The target is a polymorphic toxin type 35 domain-containing protein from Corynebacterium macginleyi. Its binding site spans helices, strands and loops and is rich in arginine, lysine and histidine. A 74-residue minibinder meets it with three helices and their adjoining loops.

Target sequence: MCPLSGGRALLARIGLRAAVNQFGKAQVKKAAKSYLLRQNANKWGHIMAPKHCWSKVGAKSKEQIADLLGRAMAEGHHSDHGSQARKAEWSYQGRTITATYNKNGGQISDGWVNKIGGKC

Starting binder: SSSDEPTSPEELDAYIAKENAGAKAYLDEYKASGKDTPEEIEALIEELERRGASANVLDEADELLKKKEAEQQS

Computed backbone of the complex, before any changes:
């Protein structure tokens, strides 16, 4: 629960965390996309690795992938994914897009498109 | 669940812990720097978020911000 009287501290601390749990879908998408586009080359190299299968949903650029992950955060089904991470799973173009994120801060840690039969 | 996940829950837990440790180190170095205006600390919090800081590190930075805001108002 996030008390509204303490809103400045929550918004200043973790815009994405608050957005995932309390705000509308447009705000969640925007916050997630903004966060991702500020990430460094190492993180993007991991997210864009071929085993993440982004080509199967026509996503080639950071902008396109960030948009899809933001949509997954906003529209997807959220569940636990380890002790410190959660995931959001969202159906798109016959595939499942997964965003994983820090359950305590909301920062997206990874994202991918599911494999079918062990392949992209 | 998907048939193959590129990153396991255990790998994600380790990745998140590593990011948070780096964010904590950055916060500790920042506190030694002498930069302590509320505007500078707000920028610090944004940078900590970008580095993947978890709530415990963000809470520490937020307490610093509250302290410096109170000092500025006195």
């Amino acid at each position: 629960m996030c008390p509204l009287s303490g809103g400045r501290a929550l918004l200043a601390r973790i815009g994405l965390r608050a957005a995932v749990n309390q705000f509308g879908k447009a705000q969640v998408k925007k916050a997630a996309k903004s966060y991702l586009l500020r990430q460094n080359a190492n993180k993007w190299g991991h997210i864009m690795a071929p085993k993440h299968c982004w080509s199967k949903v026509g996503a080639k650029s950071k902008e396109q992938i960030a948009d899809l992950l933001g949509r997954a955060m906003a529209e997807g089904h959220h569940s636990d994914h380890g002790s410190q991470a959660r995931k959001a799973e969202w159906s798109y173009q016959g595939r499942t897009i997964t965003a994983t994120y820090n359950k305590n801060g909301g920062q997206i840690s990874d994202g991918w498109v599911n494999k079918i039969g062990g392949k992209c | 669940s998907s048939s193959d996940e590129p990153t396991s829950p255990e790998e994600l837990d380790a990745y998140i812990a590593k990011e948070n440790a780096g964010a904590k180190a950055y916060l500790d170095e920042y506190k030694a720097s002498g930069k302590d205006t509320p505007e500078e600390i707000e920028a610090l919090i944004e940078e900590l978020e970008r580095r993947g800081a978890s709530a415990n590190v963000l809470d520490e930075a937020d307490e610093l911000l509250k302290k410096k805001e109170a000092e500025q108002q006195s």

Every structure and every effect on binding described here is computed, not measured. Each design makes one or more swaps in the best binder so far, called the reference, and is compared with it.

The first design is Thr7→Ser, in the binder's N-terminal loop, where threonine hydrogen-bonds to the target's His46 and Asp110. With this swap, the reference is predicted to be outperformed as a binder. Serine drops a methyl group but keeps the hydroxyl, and here bonds only to Asp110, so the contacts do not explain the gain. Ser7 is carried forward.

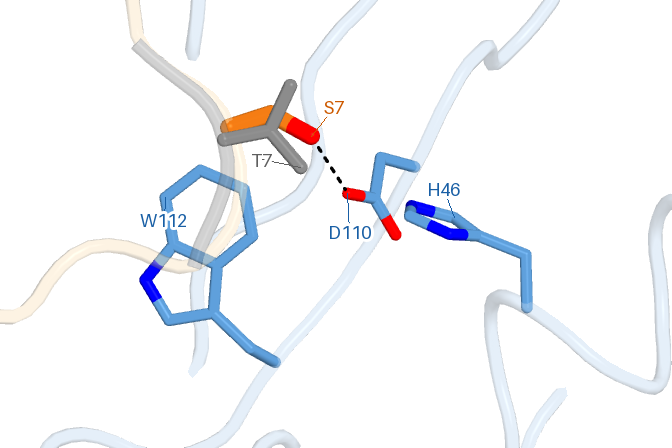
Thr7→Ser beside the target's His46, Asp110 and Trp112, with the old side chain gray, the new one orange and target residues blue. Here and below, any dashes link polar atoms that lie close in one sampled model; the text counts only contacts that most of the models share.

Next comes Pro6→Tyr + Leu12→Asn. The loop proline rests against the target's Lys51, His52 and Trp112, and the leucine, in helix 1, against Ala85 and Thr100. The pair greatly reduces predicted binding. Tyrosine keeps proline's partners and reaches Lys115, while asparagine hydrogen-bonds to Thr100 and Ser109. Added contacts are no guarantee of improvement, and may not repay the loss of proline's rigidity or leucine's nonpolar surface.

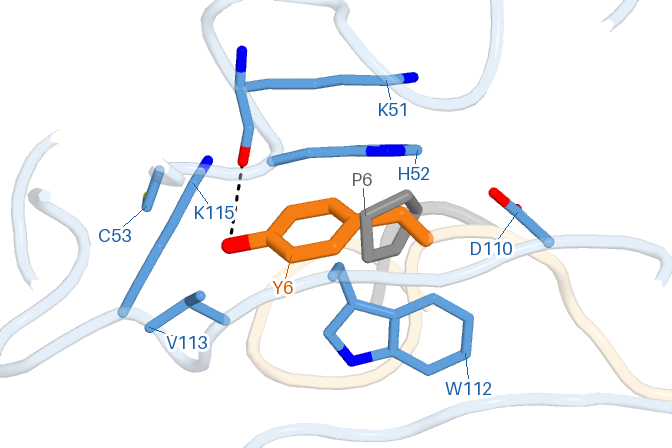
Pro6→Tyr with the target's Lys51, His52, Trp112 and Lys115.

Ala17→Leu + Ala55→Thr replaces alanines in helices 1 and 3 that only graze the target's Gln84 and Asn104, respectively. When you put these into the binder, predicted affinity rises. Leucine now packs against Gln84, and threonine against Asn104, with a hydrogen bond between their backbones. The larger side chains probably fill spare room, though their shares cannot be separated. Both join the reference.

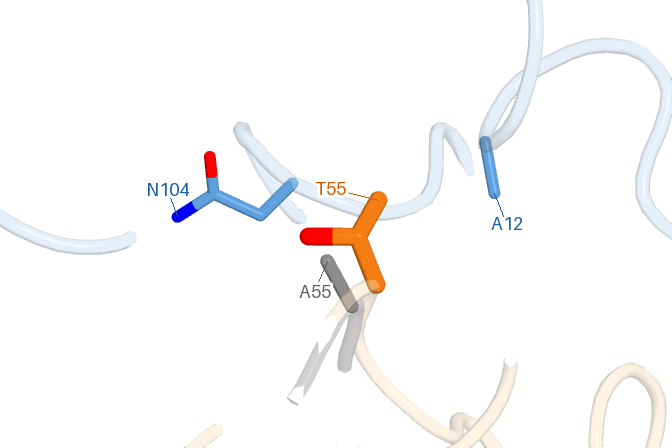
Ala55→Thr with the target's Ala12 and Asn104.

In Glu19→Gln + Asp59→Glu, the helix 1 glutamate lightly brushes the target's Tyr35 and Lys43, and the helix 3 aspartate forms a salt bridge with Arg13. Modelled binding is sharply diminished. Gln19 finds no lasting partner, and the longer Glu59 loses the bridge despite keeping the charge. Weaker attraction to a basic surface may contribute, but neither swap is isolated.

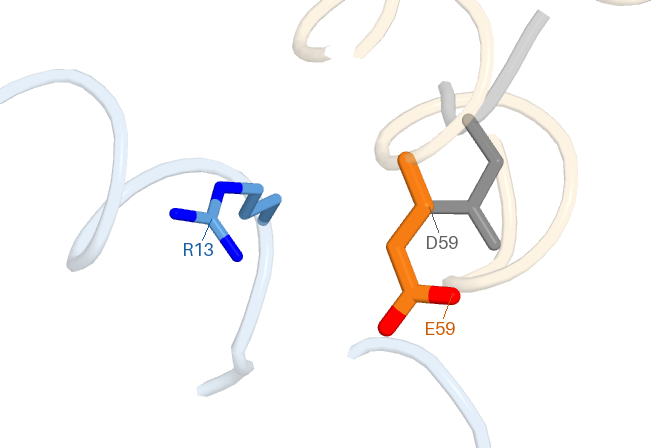
Asp59→Glu with the target's Arg13.

Thr55→Gln + Lys67→Arg alters helix 3, where threonine holds the target's Asn104 and lysine has no regular partner. In silico, affinity declines steeply relative to the reference. Glutamine still lies against Asn104 but loses the backbone bond, bonding instead to the backbone of the target's Ala12. The binder's Glu49 also loses its bond to Gln107. Since Arg67 stays clear of the target, the long glutamine is the likelier cause.

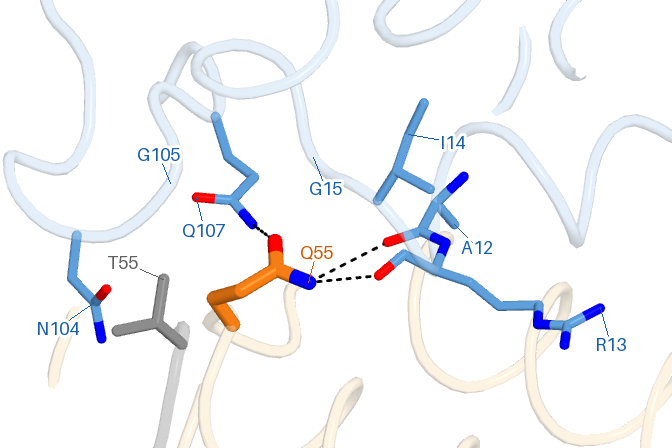
Thr55→Gln with the target's Ala12, Asn104 and Gln107.

Pro6→Glu puts an acid in place of the ring lying on the target's Lys51, His52 and Trp112. With this swap, predicted affinity falls a long way. Glutamate retains only Trp112, and the binder's Ser7 loses the His46 bond it shows in the current reference. A negative charge might seem to suit a nearby lysine, but the compact ring apparently matters more.

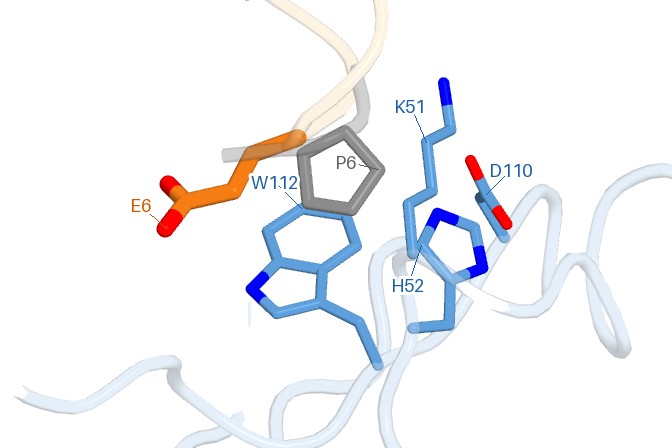
Pro6→Glu with the target's Lys51, His52 and Trp112.

Pro6→Gly + Ser7→Thr + Glu19→Gln changes the same proline, the serine that meets the target's His46, Asp110 and Trp112, and the glutamate near Lys43. The reference is predicted to remain much the better binder. Glycine offers just a backbone bond to Lys51, Thr7 trades His46 for His81, and Gln19 skims Asn42. The loop seems to shift, as the binder's Glu5 also leaves Trp112.

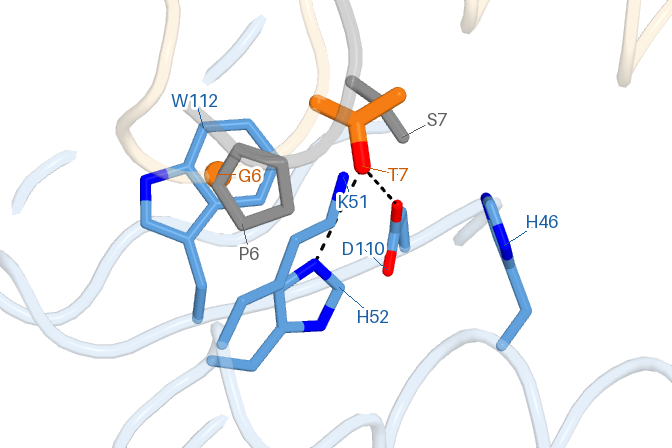
Ser7→Thr + Pro6→Gly with the target's His46, Lys51, His52, Asp110 and Trp112.

Pro6→Gly alone removes the ring from the target's Lys51, His52 and Trp112. Its computed effect is to reduce binding heavily. Glycine makes only glancing contacts, and the binder's Ser7 comes off Trp112. This swap is therefore enough for a large loss, probably because it both removes packing surface and loosens the backbone.

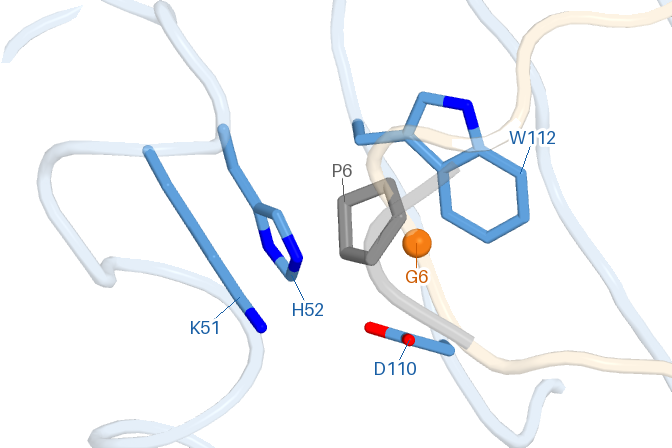
Pro6→Gly with the target's Lys51, His52, Asp110 and Trp112.

Pro6→Gly + Leu17→Ala pairs that swap with shortening the leucine on the target's Gln84. When both go in, predicted affinity drops sharply. Gly6 hardly reaches Trp112, and Ala17 hardly reaches Gln84. Because the glycine is so costly alone, this says little about Leu17.

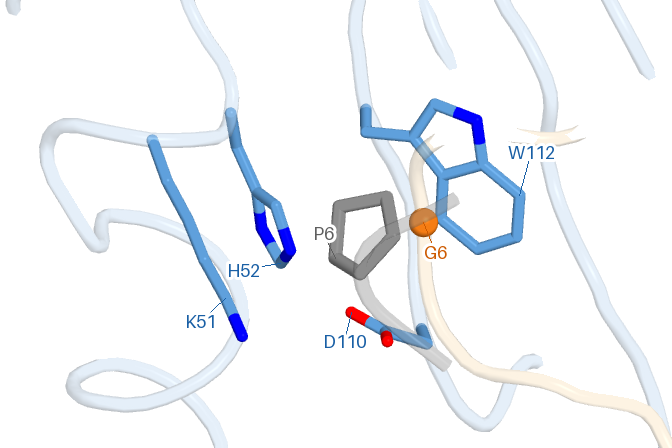
Pro6→Gly with the target's Lys51, His52 and Trp112.

Pro6→Lys + Leu12→Phe + Glu46→Gln changes the proline again, the leucine on the target's Thr100, and a helix 2 glutamate against Arg8. Predicted binding is severely diminished, and the model cannot place the binder reliably. With no contacts to read, one can only note that the proline is gone and that the charge changes should suit a basic site poorly.

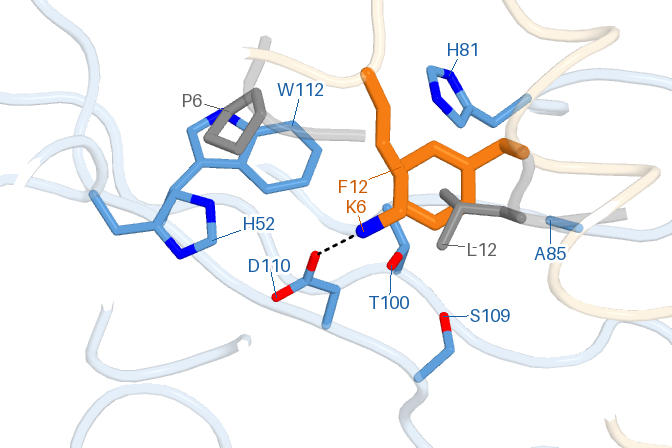
Leu12→Phe + Pro6→Lys with the target's His52, Thr100 and Trp112.

Pro9→Ala + Asp13→Ser lies in helix 1. Proline touches the target's His81, while aspartate nestles against Gly82, Ser83 and Gln84, hydrogen-bonding to Ser83's side chain and the backbone of Ser83 and Gln84. In silico, affinity falls far below the reference's, with no trustworthy bound arrangement. A carboxylate is well suited to accepting bonds from a loop, and the shorter, neutral serine probably cannot substitute.

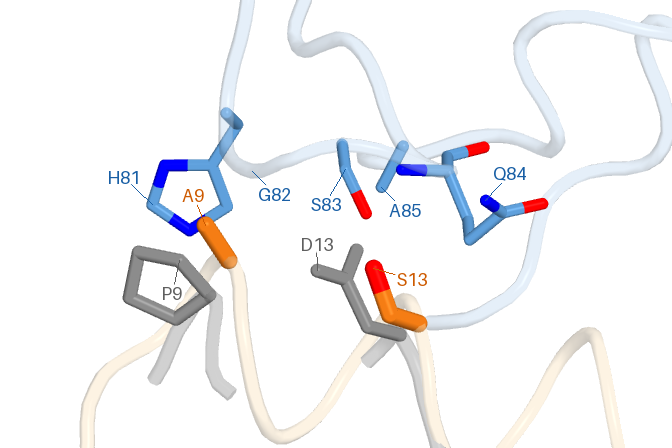
Asp13→Ser + Pro9→Ala laid onto the earlier design's pose, with the target's His81, Ser83 and Gln84.

Asp13→Pro + Arg50→Ser replaces that aspartate and a helix 2 arginine that lies on the target's Arg38 and bonds through its backbone to Gln39. With these, predicted affinity plunges, and the binder's position is again uncertain. Proline has no side-chain group to make aspartate's bonds and may distort helix 1, though losing the arginine could also matter.

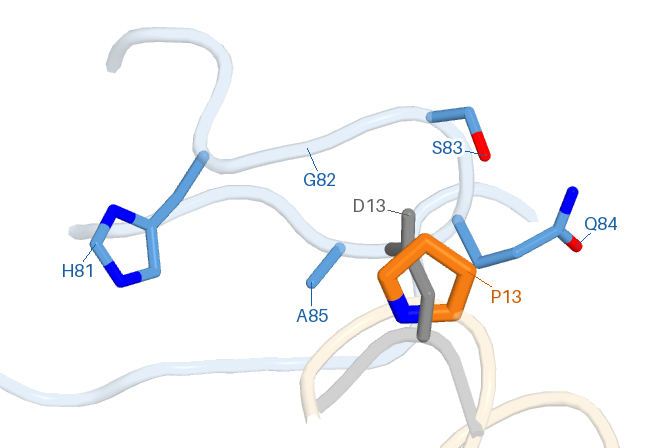
Asp13→Pro laid onto the earlier design's pose, with the target's Gly82, Ser83 and Gln84.

In Ser2→Gln + Ile16→Thr, the N-terminal serine has no lasting contact, and the helix 1 isoleucine packs against the target's Gln84, Ala85 and Asn102. The design is predicted to roughly match the reference, which stays. Gln2 remains free, and threonine keeps Gln84 and Asn102. Branched like isoleucine, it seems to cover enough of this fairly polar patch.

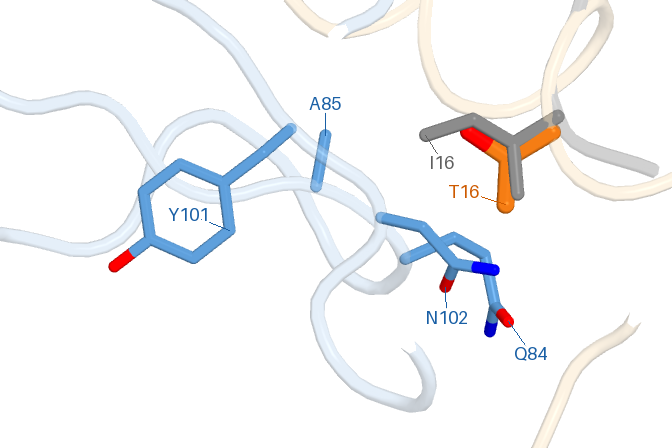
Ile16→Thr with the target's Gln84, Ala85 and Asn102.

Ser2→Met + Asp13→Gln + Ile45→Asp changes the aspartate bonded to the target's Ser83 and Gln84, plus two residues without steady target contacts. It greatly reduces predicted binding and yields no dependable model of the complex. Glutamine is longer than aspartate and uncharged, so it may fit the loop badly. An acid replacing isoleucine could also destabilize the binder's helix 2.

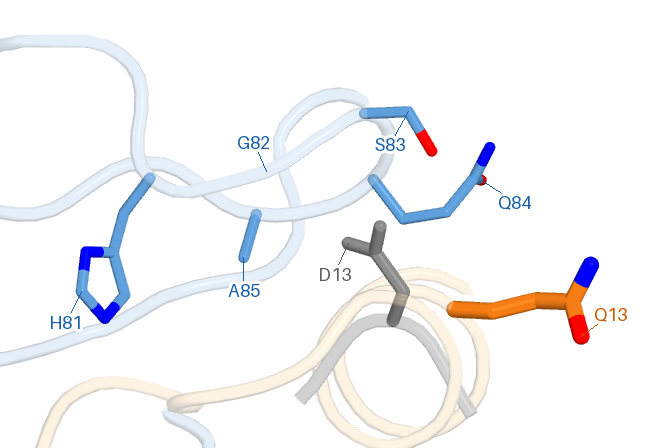
Asp13→Gln laid onto the earlier design's pose, with the target's Gly82, Ser83 and Gln84.

Ser2→Met + Leu12→Ala alters the free serine and the leucine on the target's Thr100. When you make both swaps, predicted affinity holds about level, and the reference is kept. Met2 finds no partner, and Ala12 only brushes His81 and Ala85. The binder's Ser7 loses its hydrogen bonds, while its Glu19 gains a salt bridge to Lys43. Leucine's bulk looks dispensable, unless that bridge masks a cost.

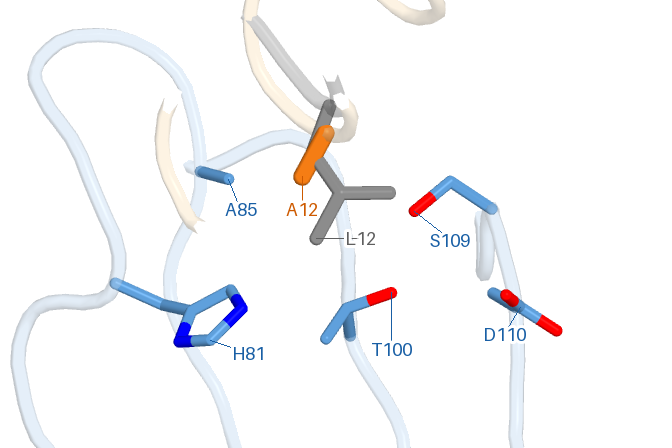
Leu12→Ala with the target's His81, Ala85 and Thr100.

Pro9→Ala + Ile16→Val + Leu17→Lys changes helix 1 where it meets the target's His81, Gln84, Ala85 and Asn102. Modelled binding is diminished. All three new residues still touch the target, though valine misses Ala85. Since Thr16 also missed it at no evident cost, Ala9 or Lys17 is more suspect. The complex still forms with Ala9, which points to Asp13→Ser in the earlier collapse.

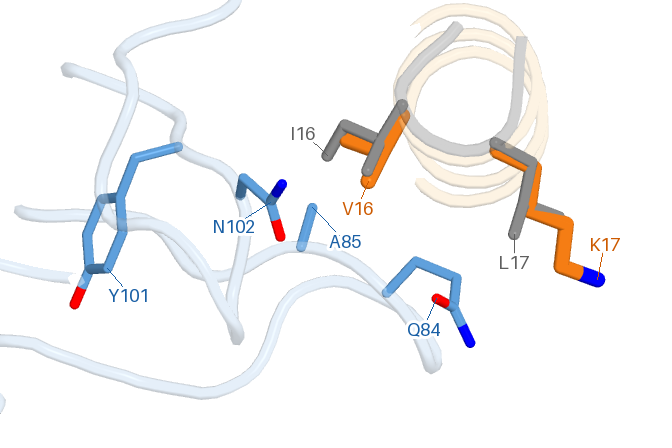
Ile16→Val + Leu17→Lys with the target's Gln84, Ala85 and Asn102.

Glu49→Phe + Asp59→Asn + Asp62→Thr replaces three acids. Glu49, in helix 2, touches the target's Ala9 and bonds through its backbone to Gln107, while both helix 3 aspartates form salt bridges with Arg13. In silico, affinity improves over the reference. Phenylalanine keeps the backbone bond and packs among Arg8, Ala12, Tyr35 and Gln107, whereas Asn59 and Thr62 let go of the target. Burying an aromatic ring plausibly outweighs the lost bridges, although no swap is tested alone. The result also makes the broken bridge a doubtful explanation for the earlier Glu59 design. All three swaps are carried forward.

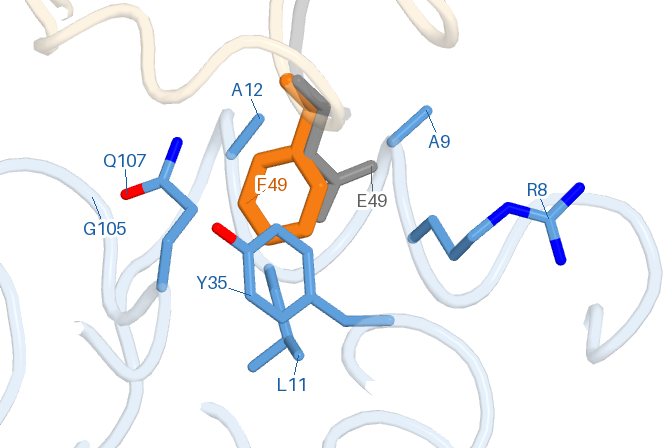
Glu49→Phe with the target's Arg8, Ala12, Tyr35 and Gln107.

In Tyr15→His + Leu58→Met, the helix 1 tyrosine rests on the target's Ser109 and the helix 3 leucine on its Ala12. With this pair, predicted affinity falls. Histidine scarcely reaches Ser109, methionine keeps Ala12, and the binder's Asp13 loses a bond to the backbone of Ala85. The smaller ring may support helix 1 less well, though the flexible methionine could contribute.

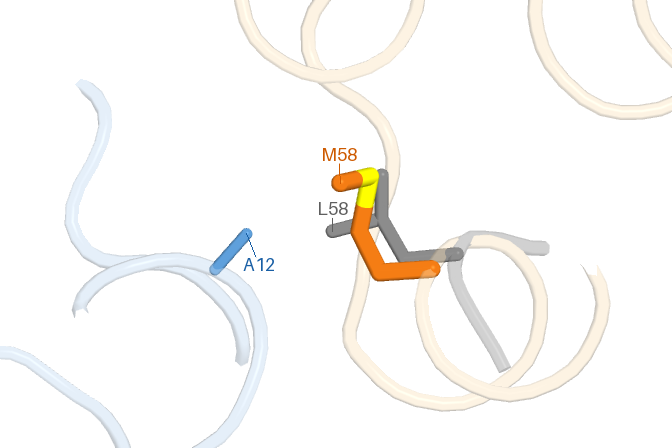
Leu58→Met with the target's Ala12.

Pro6→Leu + Ile16→Gln + Ser54→Tyr changes the proline on the target's Trp112, the isoleucine on Gln84, Ala85 and Asn102, and a loop serine hydrogen-bonded to Asn102. The reference is predicted to be by far the better binder, and the variant has no reliable placement. Losing the proline may suffice, and a bulky tyrosine could also crowd Asn102.

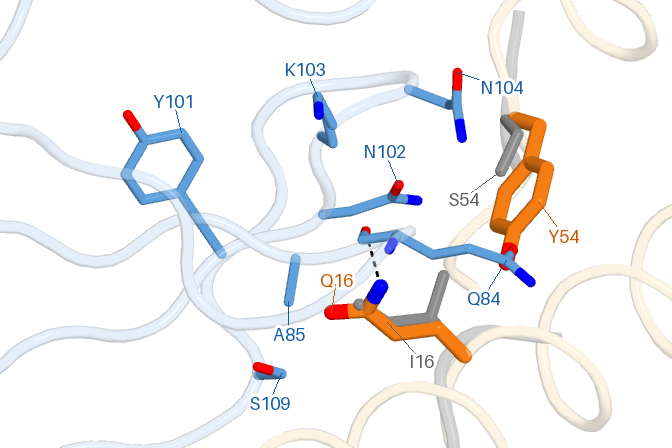
Ile16→Gln + Ser54→Tyr with the target's Gln84, Ala85 and Asn102.

The best design overall carries Thr7→Ser + Ala17→Leu + Glu49→Phe + Ala55→Thr + Asp59→Asn + Asp62→Thr. It is predicted to bind far better than the starting binder, with a confidently modelled interface.

Final binder: SSSDEPSSPEELDAYILKENAGAKAYLDEYKASGKDTPEEIEALIEELFRRGASTNVLNEATELLKKKEAEQQS

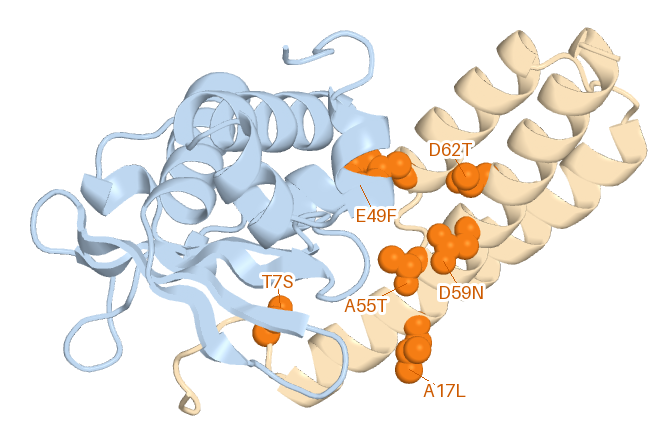
The whole final complex, with the target pale blue, the binder pale orange and side chains that differ from the start as orange spheres.

The predictions favor a binder with proline at position 6, against the target's Lys51, His52 and Trp112, and aspartate at 13, bonded to the target's Ser83 to Ala85. Every design replacing either fares far worse, though only the proline is tested alone. At binder position 7, beside the target's His46 and Asp110, serine is preferred to threonine.

On evidence from combined swaps, the predictions also favor an aromatic ring at binder position 49, among the target's Arg8, Ala12 and Tyr35, leucine at 17 against Gln84, and a compact threonine at 55 against Asn104. The binder's Tyr15 and Leu58 are best kept. Positions 2, 12 and 16 tolerate some change, and the salt bridges to the target's Arg13 appear expendable when Phe49 is present.

The swaps to avoid are those that remove the loop proline or the loop-binding aspartate and, less certainly, a long side chain at 55. Basic as this site is, close packing and well-placed hydrogen bonds appear to serve it better than negative charge alone.